Fitting an antibody Fv to a strand and helix surface of a fungal nucleic acid-binding protein

How do you cover exposed nonpolar side chains when charged ones sit right beside them? That was the problem at this site on a nucleic acid-binding protein from Agaricomycetes, where a binder had to span several strands and a neighbouring helix. All structures and binding effects described here were computed, and none was measured in a lab.

Target sequence: MPPMILQGIVTKSGFMRKTATVTVTRWVVHKITGKRIQRSRKFLVHDEQNKLRQDDLITIQNCPPVSAKKRFTLKHILKSPFAERELSRARFAEGNATPSTSASSGAQAA

Starting Fv: VH: QVQLVQSGAEVKKPGSSVKVSCKASGGTSILYQIHWVRQAPGQGLEWIGRIVPFVDLINYNQKFKGRATITADKSTSTAYMELSSLRSEDTAVYYCARIDLGSGPPGEYWGQGTLVTVSS VL: QIQLTQSPSSLSASVGDRVTITCSASSSVQLMYWYQQKPGKAPKAWIYYADTLDSGVPSRFSGSGSGTDYTLTISSLQPEDFATYYCQQRDSYPWTFGGGTKVEIK

Backbone model:
């Protein structure tokens, strides 16, 4: 059976380790009109590395149950505001001279 | 390029409701958010809530939960914010702002603002 | 929710002065933004991600910070820079703004 892959937005994270809530819109056929319409559903998604943050745009894939209610896992992060901030911070650090006085390495043992 | 045009100024009595509209023109992305922010005269900015129309996701500032209702009509590219049980402290300029999700930093567009005056 | 405290609430400075505005958060923030607002106008996005200038923002503006402490700096104040500046966090809902800093040109 081919894996089901869905696209959604992370709506909640940090409430449980390795778990995020993702809201996905699906096309369904309206019972009365017979037309395709959009419906939203929330999924508990396994996030092995605790990467997901609210408002991340991601893809999820069904998987063998990780727990009773977790049947999807993170596949790809398509867009992440937090990842963009980390990239910006890395470029800023590269563009600056050493920004702070370095502490003695001996002091770190205390 | 996206332009947001809001409905006109309103004068309301305490206890009534107001519904502000925000119509977008231009823009091709379906992955966007509409945020509502208000500013009382001479005061700072206050976030009311947002909607992501693509997935029908809505978040409210708890301060306005129960009084604010945010909706969107994708066919007309129009978002709405309704505030009920109005009080004099709800007198403010109400802004809509659109943030496109599919690029970073997001494209961000603001409406011109709608003055809502609540007085007896 | 995350509270943002801006300092100072207002300032007066001469053209050419270096101006520094601070924003202090009640808990750690990664997604800090800055807005410029002129009287009678909607806010304008000014600095994204604490340190990235929006398109068209003059290079005399800069932003920095991490954790709870963030700054906006104008290296050489110009007459067109008089405005109110707001910080904003986007780490959690509700999104919150600082109280604003009004910059007046002497």
């Amino acid at each position: 059976m081919p894996p089901m892959i869905l696209q959604g937005i992370v709506t909640k994270s940090g409430f449980m380790r390795k778990t995020a809530t993702v809201t996905v819109t699906r096309w369904v056929v309206h019972k009365i009109t017979g037309k395709r319409i959009q419906r939203s559903r929330k999924f508990l998604v396994h996030d092995e590395q605790n990467k997901l943050r609210q408002d991340d745009l991601i893809t999820i894939q069904n998987c063998p149950p990780v727990s009773a209610k977790k049947r999807f896992t993170l596949k790809h992060i398509l867009k992440s505001p937090f990842a963009e901030r980390e990239l910006s911070r890395a470029r800023f650090a590269e563009g600056n001279a050493t920004p702070s006085t370095s502490a003695s390495s001996g002091a770190q043992a205390a | 390029q996206v332009q947001l045009v809001q409905s006109g100024a309103e004068v309301k009595k305490p206890g009534s409701s107001v519904k502000v509209s925000c119509k977008a023109s231009g823009g091709t992305s379906i992955l966007y958010q509409i945020h509502w922010v208000r500013q009382a005269p001479g005061q700072g900015l206050e976030w009311i809530g947002r909607i992501v129309p693509f997935v029908d996701l809505i978040n409210y500032n708890q301060k306005f939960k129960g009084r604010a209702t945010i909706t969107a009509d994708k066919s007309t590219s129009t978002a709405y914010m309704e505030l009920s049980s109005l009080r004099s402290e709800d007198t403010a300029v109400y802004y809509c702002a659109r943030i496109d999700l599919g690029s970073g930093p997001p494209g961000e567009y603001w409406g011109q603002g709608t003055l809502v005056t609540v007085s007896s | 929710q995350i509270q943002l405290t801006q300092s100072p609430s207002s300032l007066s400075a001469s053209v050419g002065d270096r101006v520094t505005i601070t924003c202090s958060a009640s808990s750690s923030v990664q997604l800090m933004y800055w807005y410029q607002q002129k009287p009678g106008k909607a806010p304008k996005a000014w600095i994204y991600y604490a340190d990235t200038l929006d398109s068209g923002v003059p290079s005399r503006f800069s932003g920095s910070g991490s954790g709870t402490d963030y700054t906006l700096t104008i290296s050489s104040l110009q007459p067109e820079d008089f405005a109110t500046y707001y910080c904003q966090q986007r780490d959690s809902y509700p999104w919150t703004f600082g109280g604003g800093t009004k910059v007046e040109i002497k």

Residues are numbered sequentially along each chain, not by an antibody scheme. Each round was compared with the reference, meaning the best design up to that point.

1. Heavy-chain G104S changed a CDR-H3 glycine that only grazed target K79 and E84. Predicted affinity increased greatly, and this became the reference. The serine itself merely brushed K79, but in CDR-H2, heavy-chain F54 gained packing against target L57, and heavy-chain V55 against target T23 and V24. Since glycine is unusually flexible, replacing it may have steadied the loop and the seating of the Fv.

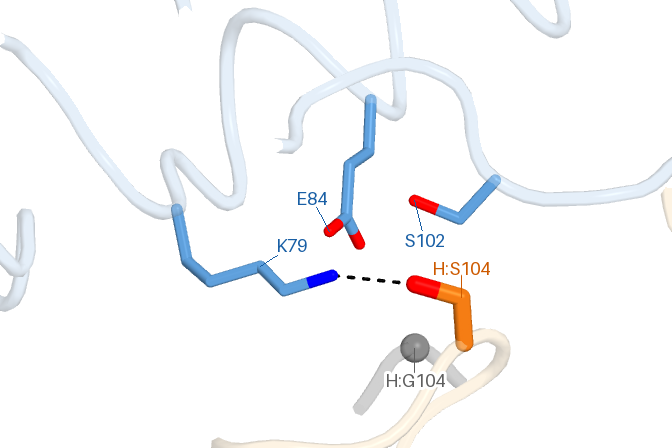
Heavy-chain G104S near target K79, E84 and S102, with the old side chain gray, the new one orange and target residues blue. Here and below, any dashes link polar atoms that lie close in one sampled model; a bond that most other predictions lack is treated as absent in the text.

2. Heavy-chain R50K replaced the CDR-H2 arginine that formed a salt bridge with target D55. By the model, the variant was far less likely to bind, and it was dropped. It could not be placed reliably on the target, so there were no contacts to interpret, but positive charge alone seemed insufficient.

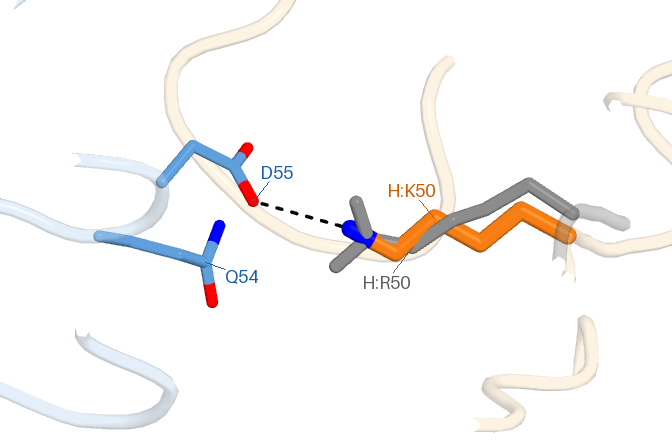
Heavy-chain R50K with target Q54 and D55.

3. Heavy-chain R50H put histidine in place of the same partner of target D55. Predicted affinity fell sharply, and arginine stayed. Again the model found no trustworthy arrangement. Histidine is shorter and mostly uncharged at neutral pH, so it probably could not sustain the salt bridge.

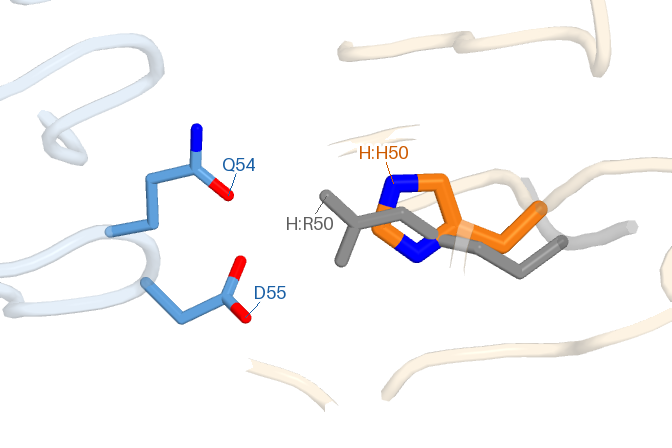
Heavy-chain R50H with target Q54 and D55.

4. Heavy-chain G102L added a side chain to a CDR-H3 position in faint contact with target K79. The modelled interface improved, and the change was carried forward. The leucine rested against target L57, while heavy-chain F54 picked up target G8. Covering more of that nonpolar strand residue was the likely benefit.

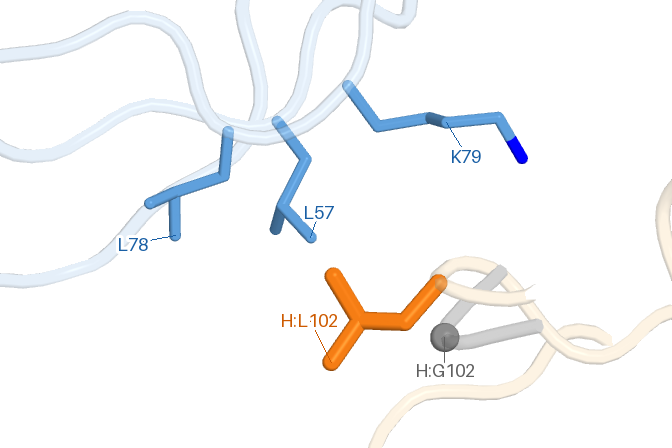
Heavy-chain G102L beside target L57, L78 and K79.

5. Heavy-chain S104T added a methyl group to the serine skimming target K79 and E84. Predicted affinity was essentially unchanged, so the reference kept serine. Threonine made a hydrogen bond to K79, while heavy-chain F54 lost its packing on target G8. A bond to a flexible lysine may offer little over the bonds both partners make with water.

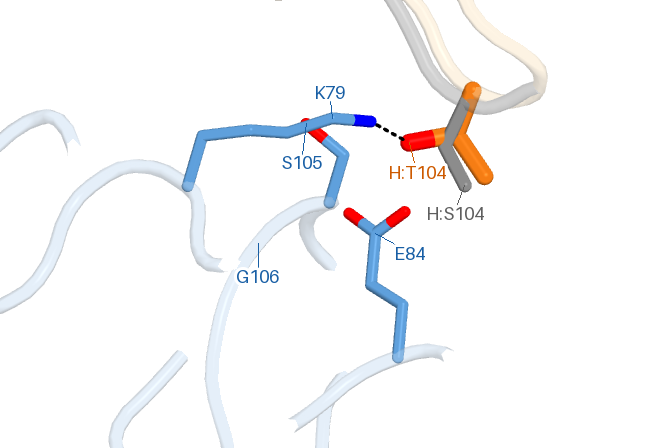
Heavy-chain S104T near target K79, E84, S105 and G106.

6. Heavy-chain L31F enlarged a CDR-H1 leucine that only just reached target Q7 and L57. The change was expected to help and joined the reference. Phenylalanine packed against both residues, probably because its broad ring filled space that leucine left open. Elsewhere, a backbone hydrogen bond formed between heavy-chain L102 and target K79, and light-chain T52 lost its hydrogen bond to target S88.

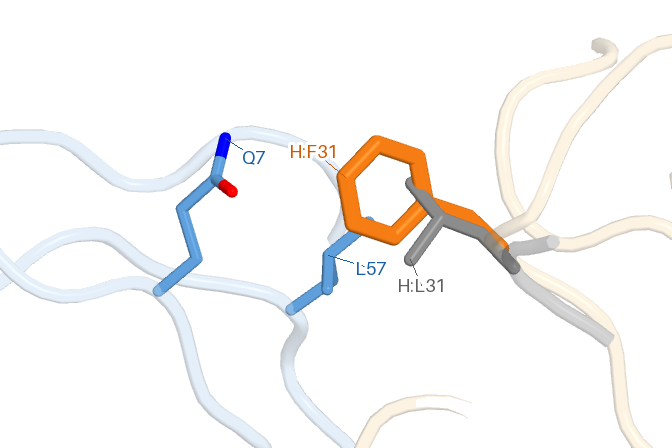
Heavy-chain L31F with target Q7 and L57.

7. Heavy-chain V55F altered a CDR-H2 valine that lay against target T23 and V24 and shared a backbone hydrogen bond with target S40. The modelled interface was about as good as before, and valine stayed. The ring kept those contacts and added target Q7, G8, I9 and L57. However, heavy-chain F54 gave up Q7, G8 and I9 while gaining packing on target T25, so the two rings apparently competed for one surface. A hydrogen bond also appeared between heavy-chain K74 and target Q38.

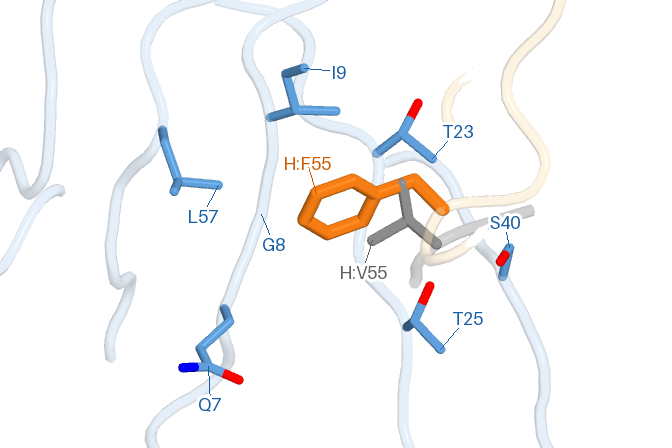
Heavy-chain V55F among target Q7, G8, I9, T23, T25, S40 and L57.

8. Heavy-chain D56I removed a CDR-H2 charge that lightly touched target S40. The model found binding about equally likely, and the reference stood. Isoleucine leaned on target T25, but covering a small, partly polar residue may have been worth little.

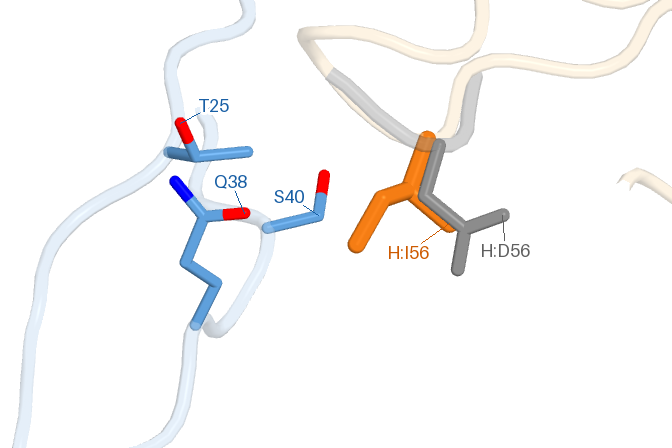
Heavy-chain D56I near target T25, Q38 and S40.

9. Light-chain Q30R changed a CDR-L1 glutamine that packed against target F82 and had a backbone hydrogen bond with target R85. Predicted affinity held level, and the change was not kept. Both contacts survived, and light-chain T52 regained its bond to target S88. The new positive charge sat near target R53, so any repulsion was presumably weak or offset.

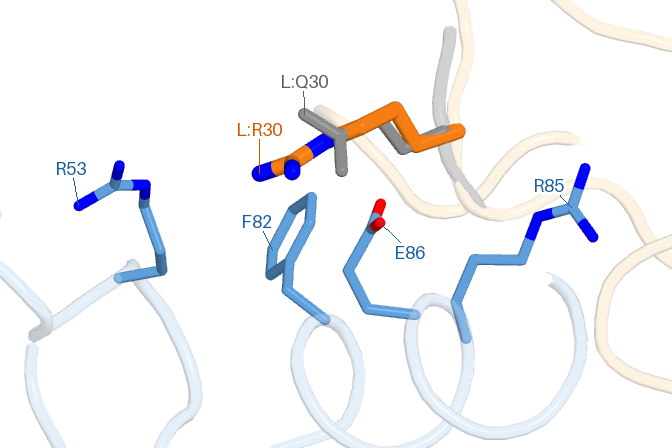
Light-chain Q30R with target R53, F82, R85 and E86.

10. Heavy-chain S104K placed a long, positive side chain where serine grazed target K79 and E84. It was expected neither to help nor to hurt, and serine remained. Lysine found no lasting partner, and the backbone bond between heavy-chain L102 and target K79 disappeared. This fitted the idea that replacing glycine mattered more here than any particular contact.

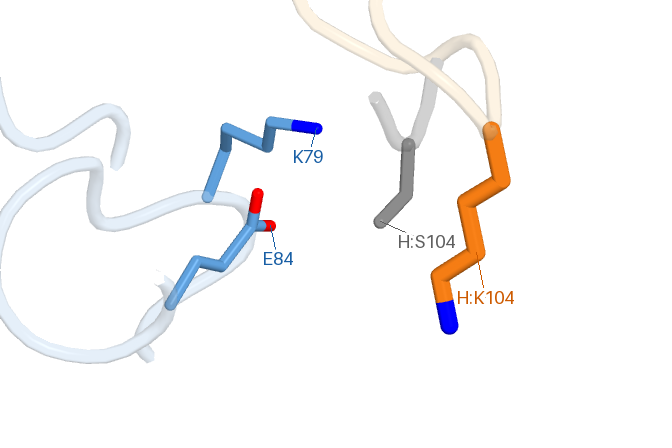
Heavy-chain S104K near target K79 and E84.

11. Light-chain D91E lengthened a CDR-L3 aspartate resting on target F82. The prediction hardly moved, leaving the reference in place. Glutamate made the same contact, though heavy-chain F54 lost its packing on target Q7. With no salt bridge to improve, the extra reach apparently offered nothing.

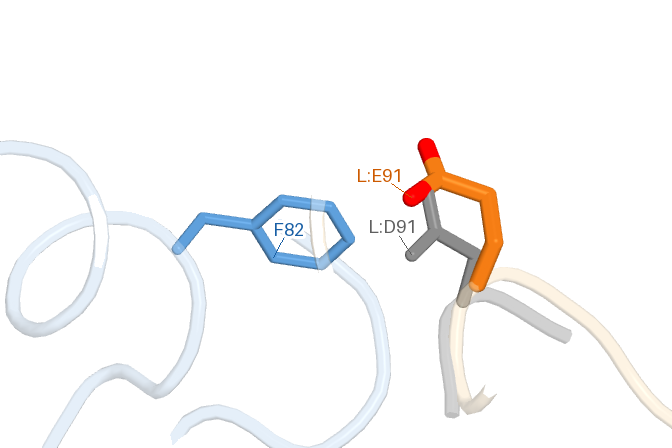
Light-chain D91E beside target F82.

12. Heavy-chain R50K again replaced the arginine paired with target D55, now in a reference carrying heavy-chain L102 and F31. Predicted affinity decreased, and arginine was retained. This time lysine did form the salt bridge. Arginine's flat guanidinium group can donate paired hydrogen bonds to a carboxylate, which may explain why the same charge was an incomplete substitute.

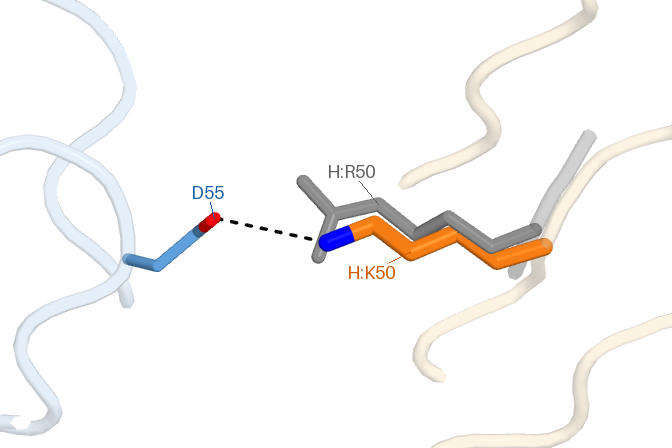
Heavy-chain R50K with target D55.

13. Light-chain L31E introduced an acid where a CDR-L1 leucine nestled against P81, F82 and R85 of the target helix. The modelled interface deteriorated badly, and the change was discarded. Glutamate kept only the packing on R85, and that arginine lost its salt bridge with light-chain D51 and its backbone hydrogen bonds with light-chain Q30 and Y49. A charge against proline and phenylalanine probably unsettled the whole patch, which a new bond from heavy-chain K74 to target Q38 did not offset.

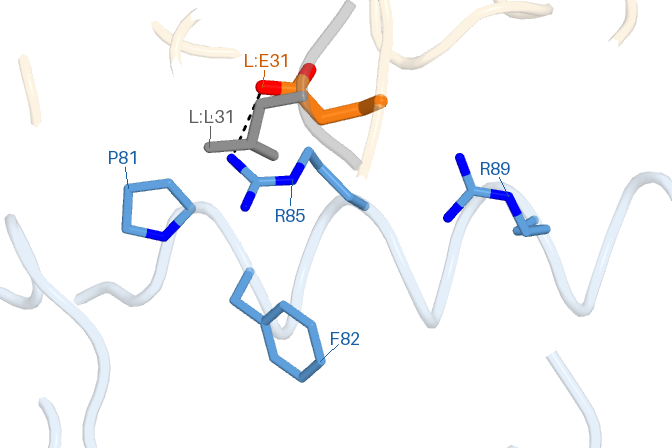
Light-chain L31E with target P81, F82, R85 and R89.

14. Heavy-chain P106S changed a CDR-H3 proline with no persistent target contact. Predicted affinity stayed about the same, and proline was kept. Serine did not engage the target either. Contacts shifted both ways elsewhere, with light-chain Y49 gaining target P81 and light-chain D51 losing target F92, for example, and these shifts may have cancelled out.

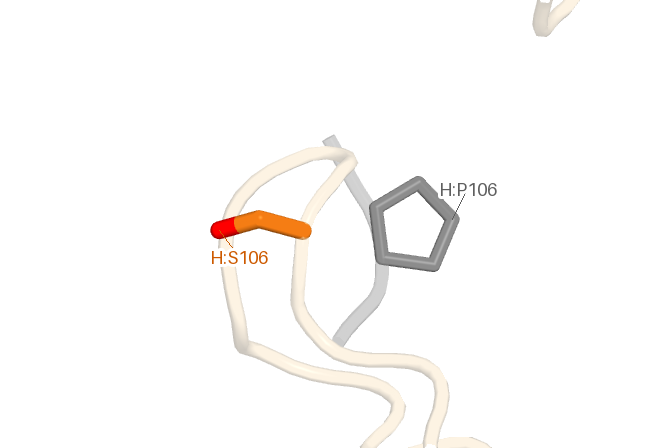
Heavy-chain P106S, with the old binder laid onto the new pose and no target residue near enough to draw.

15. Heavy-chain F54T shrank the CDR-H2 residue that covered target Q7, G8, I9 and L57 and shared a backbone hydrogen bond with target T25. The change was expected to hurt severely and was rejected. Threonine held only the backbone bond. Heavy-chain L57 also came off target I9, and heavy-chain L102 lost its bond to target K79. A small polar side chain presumably could not cover this stretch of strand.

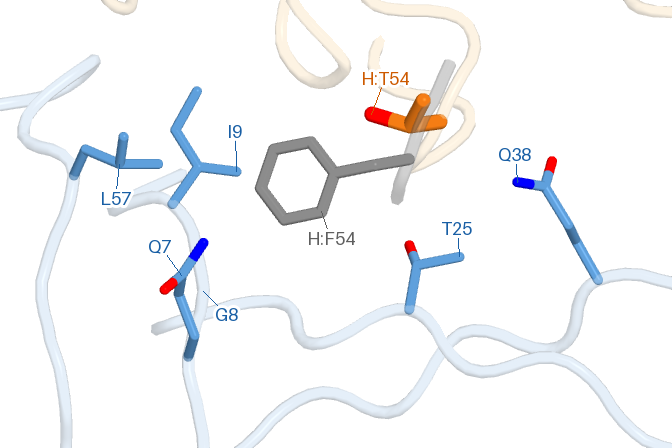
Heavy-chain F54T among target Q7, G8, I9, T25, Q38 and L57.

16. Heavy-chain F54Y added a hydroxyl to the same ring lying over target Q7, G8, I9 and L57. By the model, the variant was less likely to bind, so phenylalanine stayed. Tyrosine kept the backbone bond to target T25 but lost the packing, along with the same heavy-chain L57 and L102 contacts as threonine. The hydroxyl probably lacked room or a polar partner, so an aromatic ring alone seemed not to be enough.

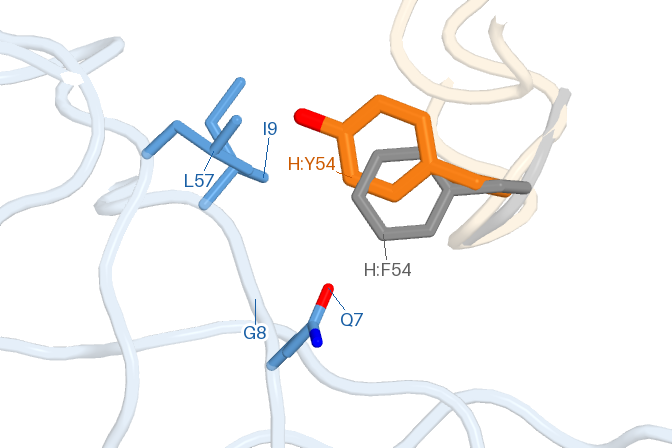
Heavy-chain F54Y with target Q7, G8, I9 and L57.

17. Heavy-chain S104T revisited the serine brushing target K79 and E84, this time with heavy-chain F31 present. Predicted affinity showed no real change, and the reference stood. Threonine again hydrogen-bonded to K79, suggesting once more that this bond added little.

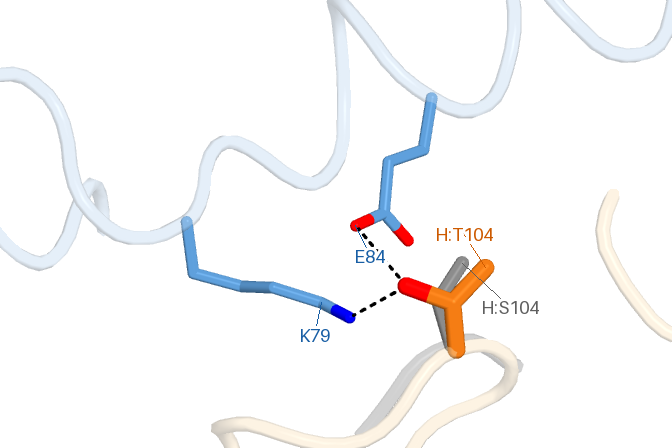
Heavy-chain S104T near target K79 and E84, with the old binder laid onto the new pose.

The best design overall was the reference from round 6, carrying heavy-chain G104S, G102L and L31F. By the model it was far more likely to bind than the start, and its interface was predicted with confidence.

Final Fv: VH: QVQLVQSGAEVKKPGSSVKVSCKASGGTSIFYQIHWVRQAPGQGLEWIGRIVPFVDLINYNQKFKGRATITADKSTSTAYMELSSLRSEDTAVYYCARIDLLSSPPGEYWGQGTLVTVSS VL: QIQLTQSPSSLSASVGDRVTITCSASSSVQLMYWYQQKPGKAPKAWIYYADTLDSGVPSRFSGSGSGTDYTLTISSLQPEDFATYYCQQRDSYPWTFGGGTKVEIK

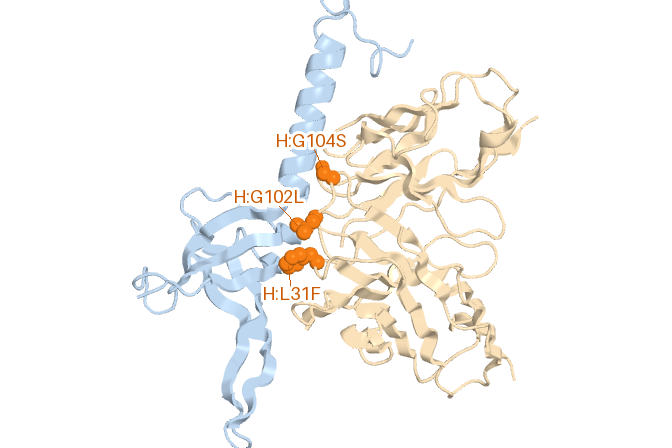
The whole final complex, with the target pale blue, the binder pale orange and side chains that differ from the start as orange spheres.

On the target's strands, the predictions favored nonpolar side chains fitted over Q7, G8, I9 and L57: phenylalanine at heavy-chain 54 and 31, and leucine at heavy-chain 102. They also favored arginine at heavy-chain 50 opposite target D55, and serine over glycine at heavy-chain 104, where threonine and lysine did about as well as serine. On the helix, they favored leucine at light-chain 31 against target P81, F82 and R85. Light-chain Y49 and D51 also engaged R85, though neither was varied.

The changes to avoid, by the model, were threonine or tyrosine at heavy-chain 54, lysine or histidine at heavy-chain 50, and glutamate at light-chain 31. Extra contacts from heavy-chain 55, 56 or 104 brought no predicted gain, so a new contact was best judged together with whatever it displaced.